The target is SH3 domain-binding glutamic acid-rich-like protein.

Target sequence: MAGLRVYSTSVTGSREIKSQQSEVTRILDGKRIKYELVDISQDNALREEMRAKAGNPKAIPPQIFNGDHYCGDYELFVEAVERDTLQEFLKLS

Starting minibinder: NELFYYRLINFLEDFIDFIDDFLPLYRRQKKESPKKAEKAISTFLEMFKDELEEFEELIDDYIRNQ

This is the structural model for those sequences.
Amino acid sequence: MAGLRVYSTSVTGSREIKSQQSEVTRILDGKRIKYELVDISQDNALREEMRAKAGNPKAIPPQIFNGDHYCGDYELFVEAVERDTLQEFLKLS
Amino acid sequence: NELFYYRLINFLEDFIDFIDDFLPLYRRQKKESPKKAEKAISTFLEMFKDELEEFEELIDDYIRNQ
Repeated sequence: MAGLRVYSTSVTGSREIKSQQSEVTRILDGKRIKYELVDISQDNALREEMRAKAGNPKAIPPQIFNGDHYCGDYELFVEAVERDTLQEFLKLS
Repeated sequence: NELFYYRLINFLEDFIDFIDDFLPLYRRQKKESPKKAEKAISTFLEMFKDELEEFEELIDDYIRNQ
């Protein structure tokens, strides 16, 4: 069912990125939405994959996908939560 | 100036955090396989290049304002 992937990094000098990643996973966990967490710091191929699939060579985590569909970044995720449109954003409905 | 020194210290603190995040990841990956350790190092080097570009920009701003 769920092909959701959240690209993240366990290695970053940015507290903002760490906070954003944590907020995304906490919300998904709280809503009991299953996802796979992909840590790009383990393999640069994952980092390049994330950027290519997002269509942005400067994309930074968190980046959210459902299969091959790019759902969005942190800002779009938060907007979807605030508008109560998270299911549509994640392509779950 | 005081703003530059503030920015410099913040960058150095963030960079220290960056390294502190990497070393445990490397140790874990090395225990799993040499291939995973190699991938972790390669990835770190690519990310490190991005940090150096940011640092160079900070230095250039300082020199320009002298």

All structures and binding effects described here are computed predictions, not measurements.

Is the starting binder improved by L25E, K39N and M47R? It appears not; predicted binding worsens greatly, and the starting design remains the parent for further swaps. In it, binder L25 rests against target V11 and S41, K39 forms a salt bridge with target D43, and M47 lies against target I40 and R47. The variant cannot be placed reliably, possibly because charges replace two nonpolar contacts while a charge pair is removed.

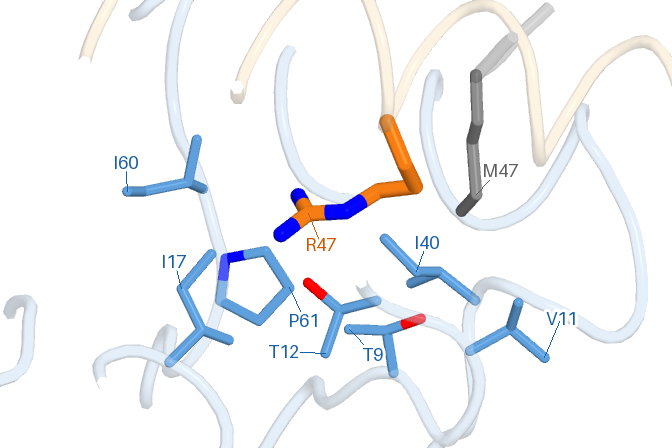
Binder swap M47R near target V11, I40 and I60, with the old side chain gray, the new one orange and target residues blue. Only one of the repeated predictions is pictured each time, with dashes for its possible hydrogen bonds; the discussion ignores those that don't recur across predictions.

With Y6S, D21S and Q29L, is predicted binding stronger or weaker? Stronger, and this design becomes the parent. Binder S21 keeps the hydrogen bond to target T12's backbone but gives up aspartate's contact with target V11 and salt bridge to K18. Binder L29 meets target Q42 as glutamine did, position 6 has no lasting contact either way, and binder M47 now reaches target V11. A smaller residue may fit this target loop better, though no swap is isolated.

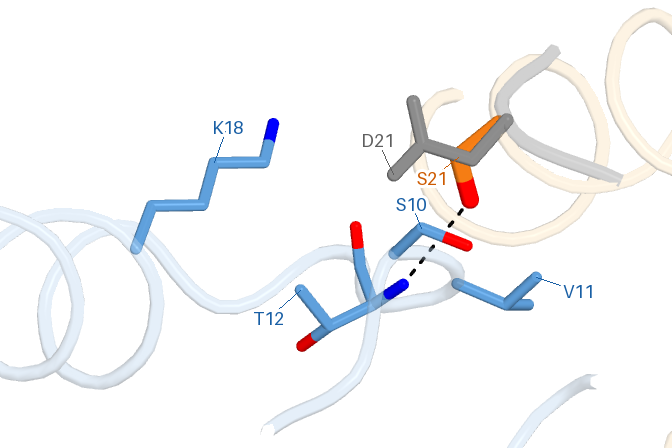
Binder swap D21S beside target V11, T12 and K18.

Should we expect F18Y, E46Q and D50R to leave binding intact, or change it? Change it, much for the worse in the prediction. Binder Y18 still covers target V11 and T12, and Q46 hydrogen-bonds to target N44, which glutamate lay against. But D50R replaces the salt-bridge partner of target R47 with a like charge, a plausible cause of harm. Binder M47 also loses target V11 and I40.

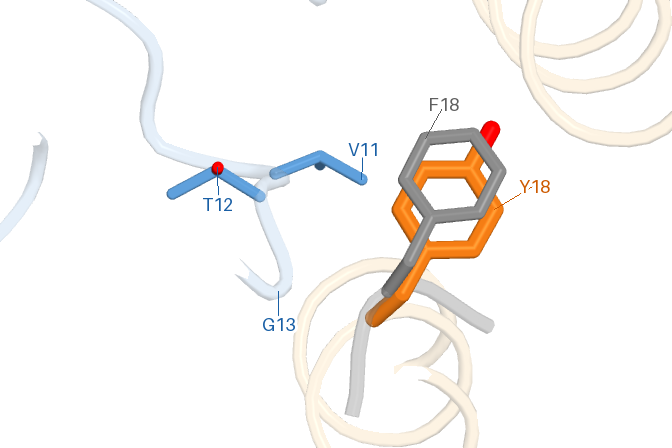
Binder swap F18Y beside target V11, T12 and G13.

Do S21E and K31G undermine what the parent already does well? Yes, predicted binding falls sharply, with no dependable bound structure. Glutamate may fit poorly where binder S21 bonds to target T12's backbone. Binder K31 has no regular target partner, but glycine could loosen the first helix.

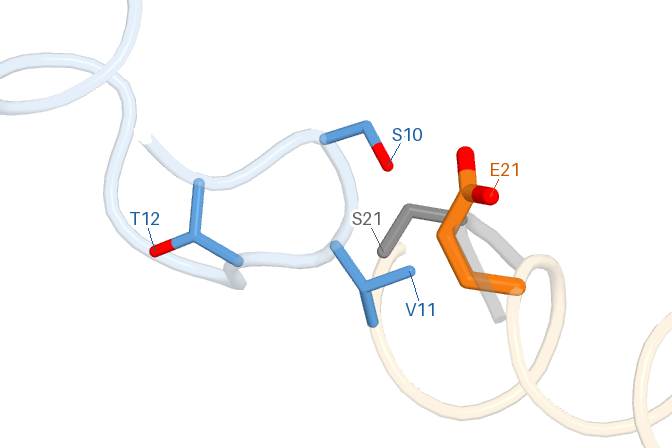
Binder swap S21E near target S10, V11 and T12.

Is the binder improved by F18Y, L25Q and A40L? It appears not; modelled binding worsens. Binder Y18 adds target G13 to its contacts, L40 settles against target Q42, and Q25 trades leucine's packing for hydrogen bonds to target S10 and Q42. Meanwhile, binder F22 loses target V11, L29 loses target Q42, and T43 loses its bond to target D43's backbone. The new contacts seem poor compensation for the lost packing.

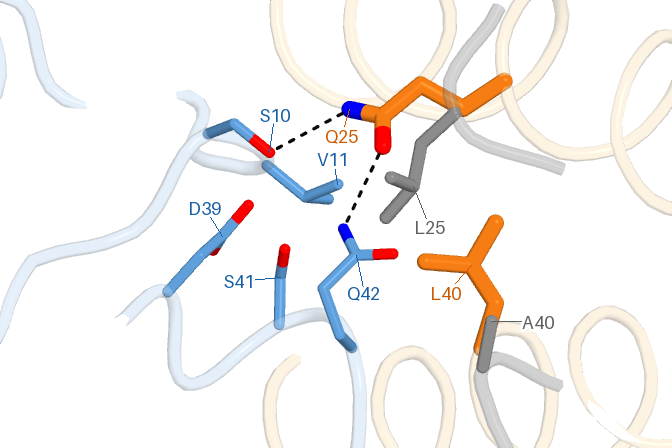
Binder swaps L25Q and A40L near target S10, V11, S41 and Q42.

Which word fits predicted binding with S21M, L29N and A40Q: stronger or weaker? Far weaker, and no trustworthy complex emerges. Methionine lacks the hydroxyl that binder S21 can offer target T12's backbone, while the other swaps put polar groups where binder L29 and A40 border target Q42. Any of these could contribute.

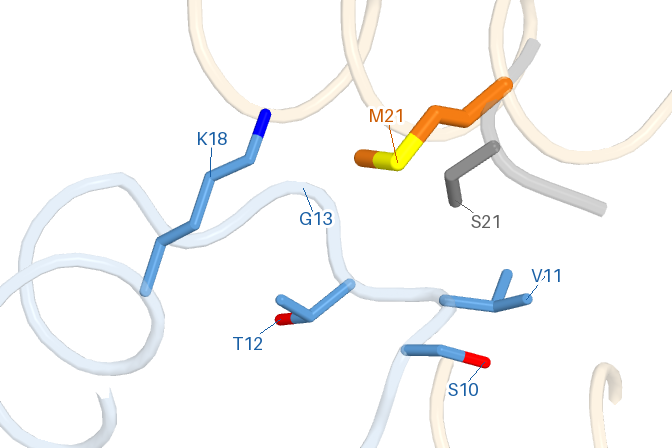
Binder swap S21M near target V11, T12 and K18.

Should F18L, K39R and F44S be expected to preserve binding, or change it? Change it; predicted binding is much worse, and the binder's placement is uncertain. In the parent, F18 covers target V11 and T12, F44 grazes V11, and K39 pairs with target D43. Arginine keeps the charge, but removing two aromatic rings may weaken both the interface and the packing between the binder's helices.

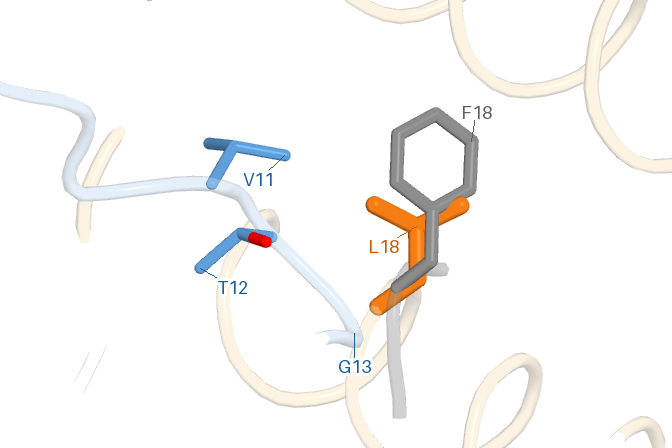
Binder swap F18L near target V11, T12 and G13.

Do R28H, K39Q and T43S undermine the parent's hold on the target? Yes, severely, according to the prediction. Binder H28 loses a faint contact with target Q42, and Q39 loses the salt bridge to target D43. Binder T43 nestles against target S41, D43 and N44, bonding to the backbone of the last two; serine makes different hydrogen bonds without that packing, perhaps for want of the methyl group. Binder D50 also parts from target R47.

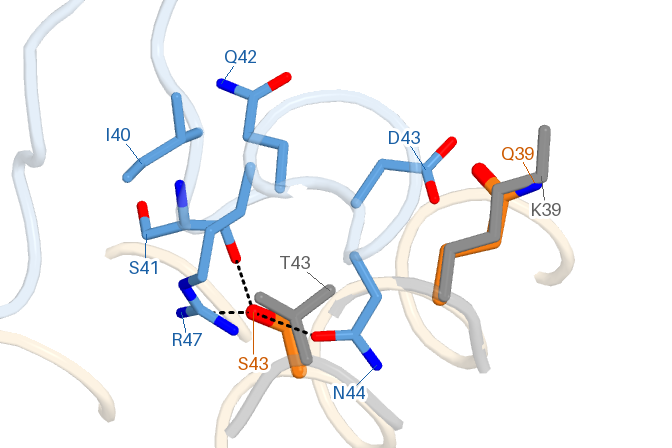
Binder swaps T43S and K39Q beside target S41, Q42, D43 and N44.

Do F18L, L29R and E38K improve the binder? It appears not; computed binding drops steeply. Binder L18 still meets target V11 and T12, R29 replaces packing against target Q42 with a hydrogen bond, and position 38 stays unengaged. Elsewhere, binder T43 loses its bonds to the target backbone and M47 loses target R47, suggesting that the second helix sits less well.

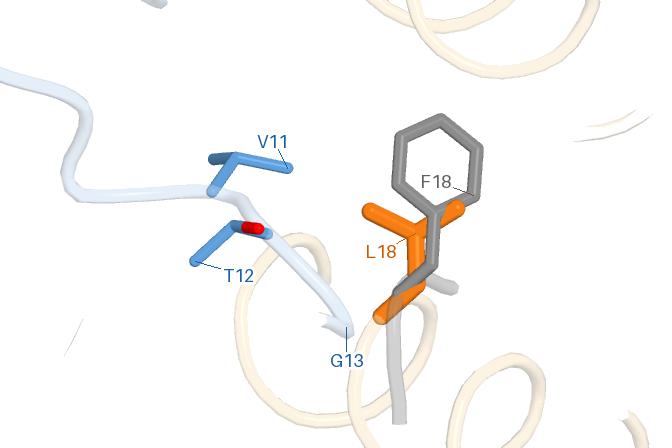
Binder swap F18L with target V11, T12 and G13.

Is the design with D14E and D17N predicted to bind more strongly or more weakly? More strongly, so it becomes the parent. Binder E14 keeps aspartate's contact with target G13, and N17 now rests against G13, which D17 only brushed. Glycine leaves the target backbone exposed, and a neutral amide may approach it more easily than a carboxylate, though either swap could supply the gain.

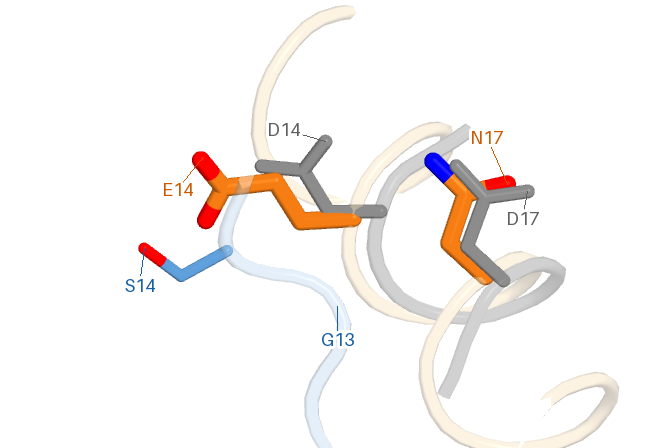
Binder swaps D14E and D17N beside target G13 and S14.

Should we expect E2P, N10R and K36Q to leave binding intact, or alter it? Leave it intact, by the prediction, and the parent stays. Binder positions 2 and 10 have no lasting target contact before or after. Binder Q36 bonds to the backbone of target Q42, which lysine only skimmed, while L29 loses Q42; these changes may offset each other.

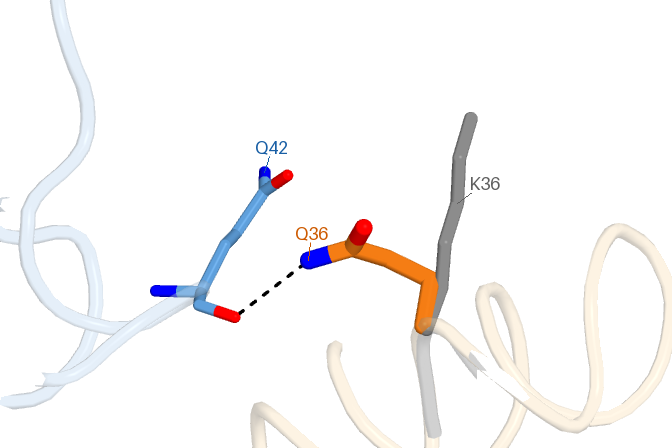
Binder swap K36Q beside target Q42.

Do I41A and L45I undermine what the parent does well? No, the design keeps pace in predicted binding, though it is not carried forward. Neither of these second-helix positions engages the target with either side chain. Binder F44 gains target V11 while M47 loses target I40, apparently an even trade.

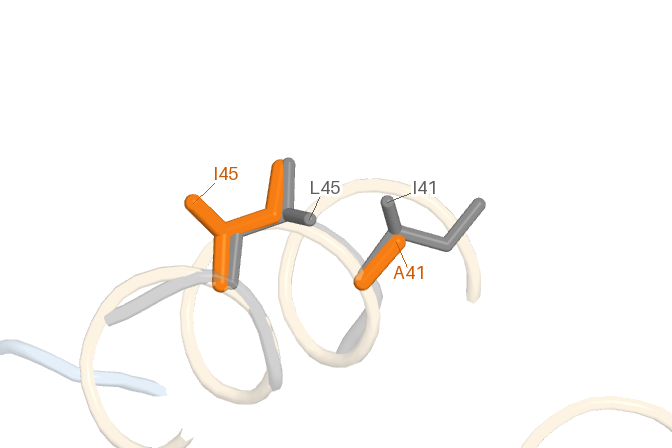
Binder swaps I41A and L45I, with no target residue near enough to draw.

Is the binder improved by S21L and L25N? It appears not; predicted binding is far worse, with no reliable bound arrangement. Leucine cannot replace serine's side-chain hydrogen bonding near target T12, and asparagine is a polar substitute for a leucine spanning target V11, S41 and Q42. Both sites probably receive unsuitable chemistry.

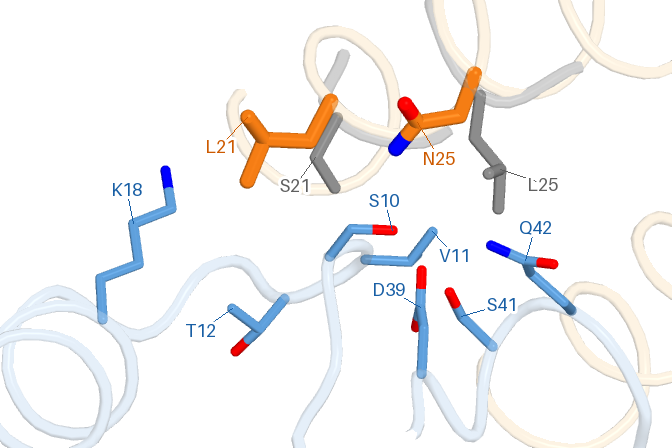
Binder swaps L25N and S21L, laid onto the parent's pose, near target V11, T12, S41 and Q42.

Stronger or weaker: which describes modelled binding with E14D, S21T and R28A? Weaker. Binder D14 still meets target G13, and T21 keeps the bond to target T12's backbone. However, A28 loses a light touch on target Q42, and binder M47 loses target V11. Threonine's branch may shift the fit, but undoing the earlier D14E could also matter.

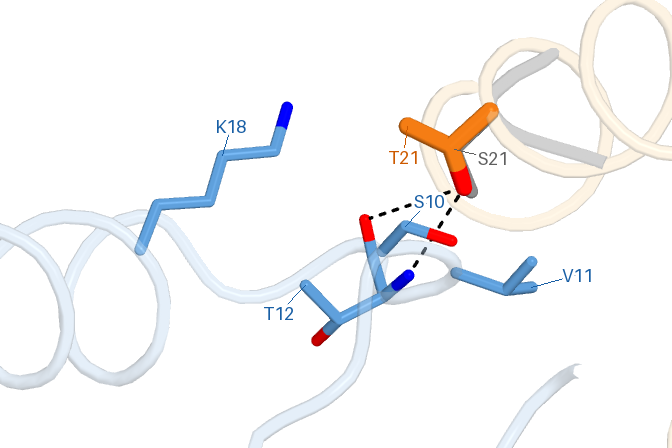
Binder swap S21T beside target V11, T12 and K18.

Would N10R and S21E be expected to leave binding intact, or change it? Change it, for the worse in the model. Binder R10 only grazes target E16. Binder E21 keeps the bond to target T12's backbone and adds one to G13's, along with packing against target V11 and a salt bridge to K18. Yet binder M47 loses V11, so added contacts need not mean a better overall fit.

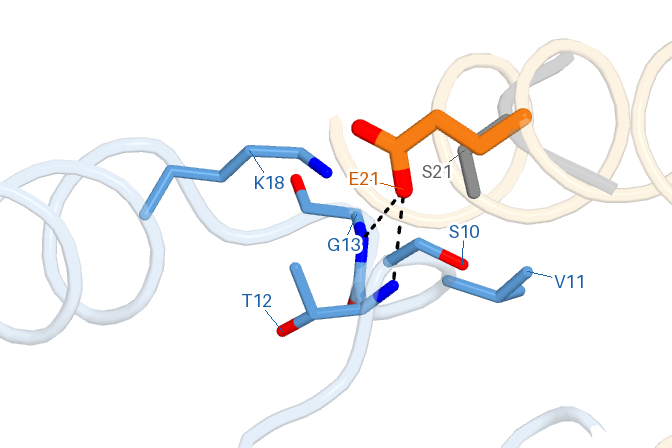
Binder swap S21E with target V11, T12, G13 and K18.

Do N10R and K31G undermine the parent's binding? No, predicted binding keeps pace, and the parent is retained. Neither position holds a target contact, while binder F44 picks up target V11. Each swap accompanied S21E earlier, so their harmlessness here points to the glutamate in those losses, although the K31G and S21E pairing had an earlier parent.

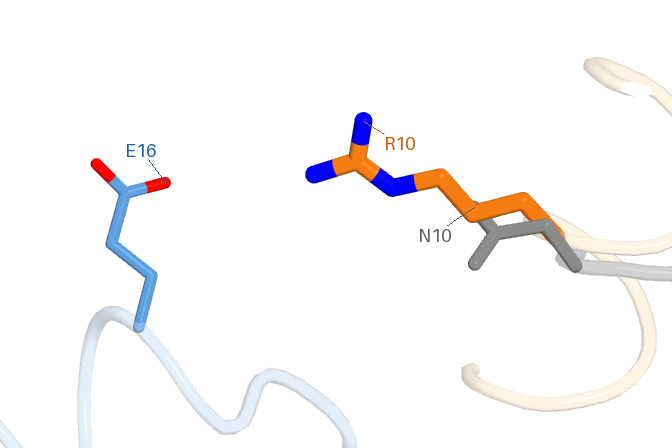
Binder swap N10R near target E16.

Is the binder improved by D20K, S21E and D60E? It appears not; predicted binding worsens. Binder positions 20 and 60 stay unengaged, while E21 again bonds to target T12's backbone and pairs with K18. Binder E14 gains target S14, but F22 and M47 both lose target V11. The longer side chain at position 21 may disturb the nonpolar cluster around that valine.

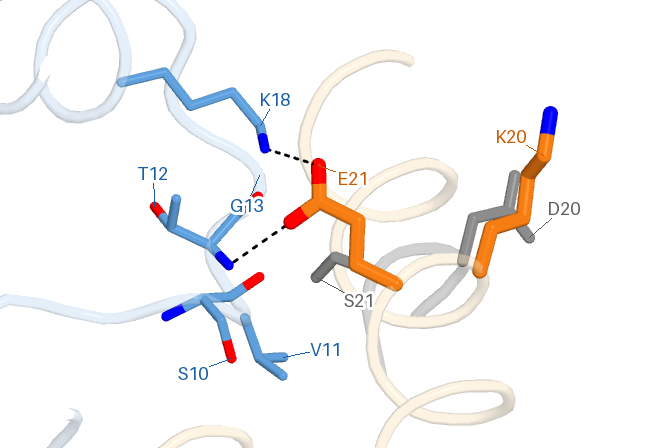
Binder swaps S21E and D20K near target V11, T12 and K18.

The best design carries Y6S, D14E, D17N, D21S and Q29L. It is predicted to bind far better than the start, and its interface is modelled with confidence.

Final sequence: NELFYSRLINFLEEFINFIDSFLPLYRRLKKESPKKAEKAISTFLEMFKDELEEFEELIDDYIRNQ

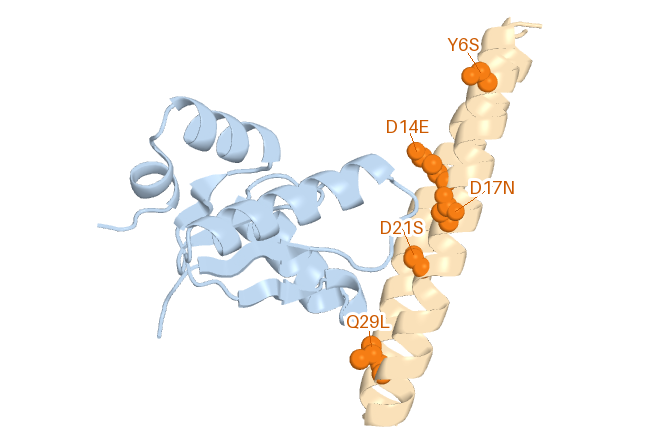
The final complex, with the target pale blue, the binder pale orange and side chains that differ from the start as orange spheres.

The predictions favor a nonpolar cluster around target V11, built from binder F18, F22, L25 and M47, with L29 against target Q42. At binder position 21 they favor a small hydrogen-bonding serine facing target T12's backbone. Beside target G13, they prefer binder E14 and neutral N17 together over two aspartates.

On the binder's second helix, they favor T43, which both packs and bonds to the backbone of target D43 and N44. Complementary charges flank it: binder K39 for target D43, and binder D50 for target R47.

The predictions argue against larger side chains at binder position 21, even glutamate with its salt bridge. They also discourage polar residues at 25, replacing F18 or T43, and positive charge at 47 or 50, though these lessons come from combined swaps. Binder positions 2, 10, 31, 36, 41 and 45 tolerate the swaps tried, without a predicted gain.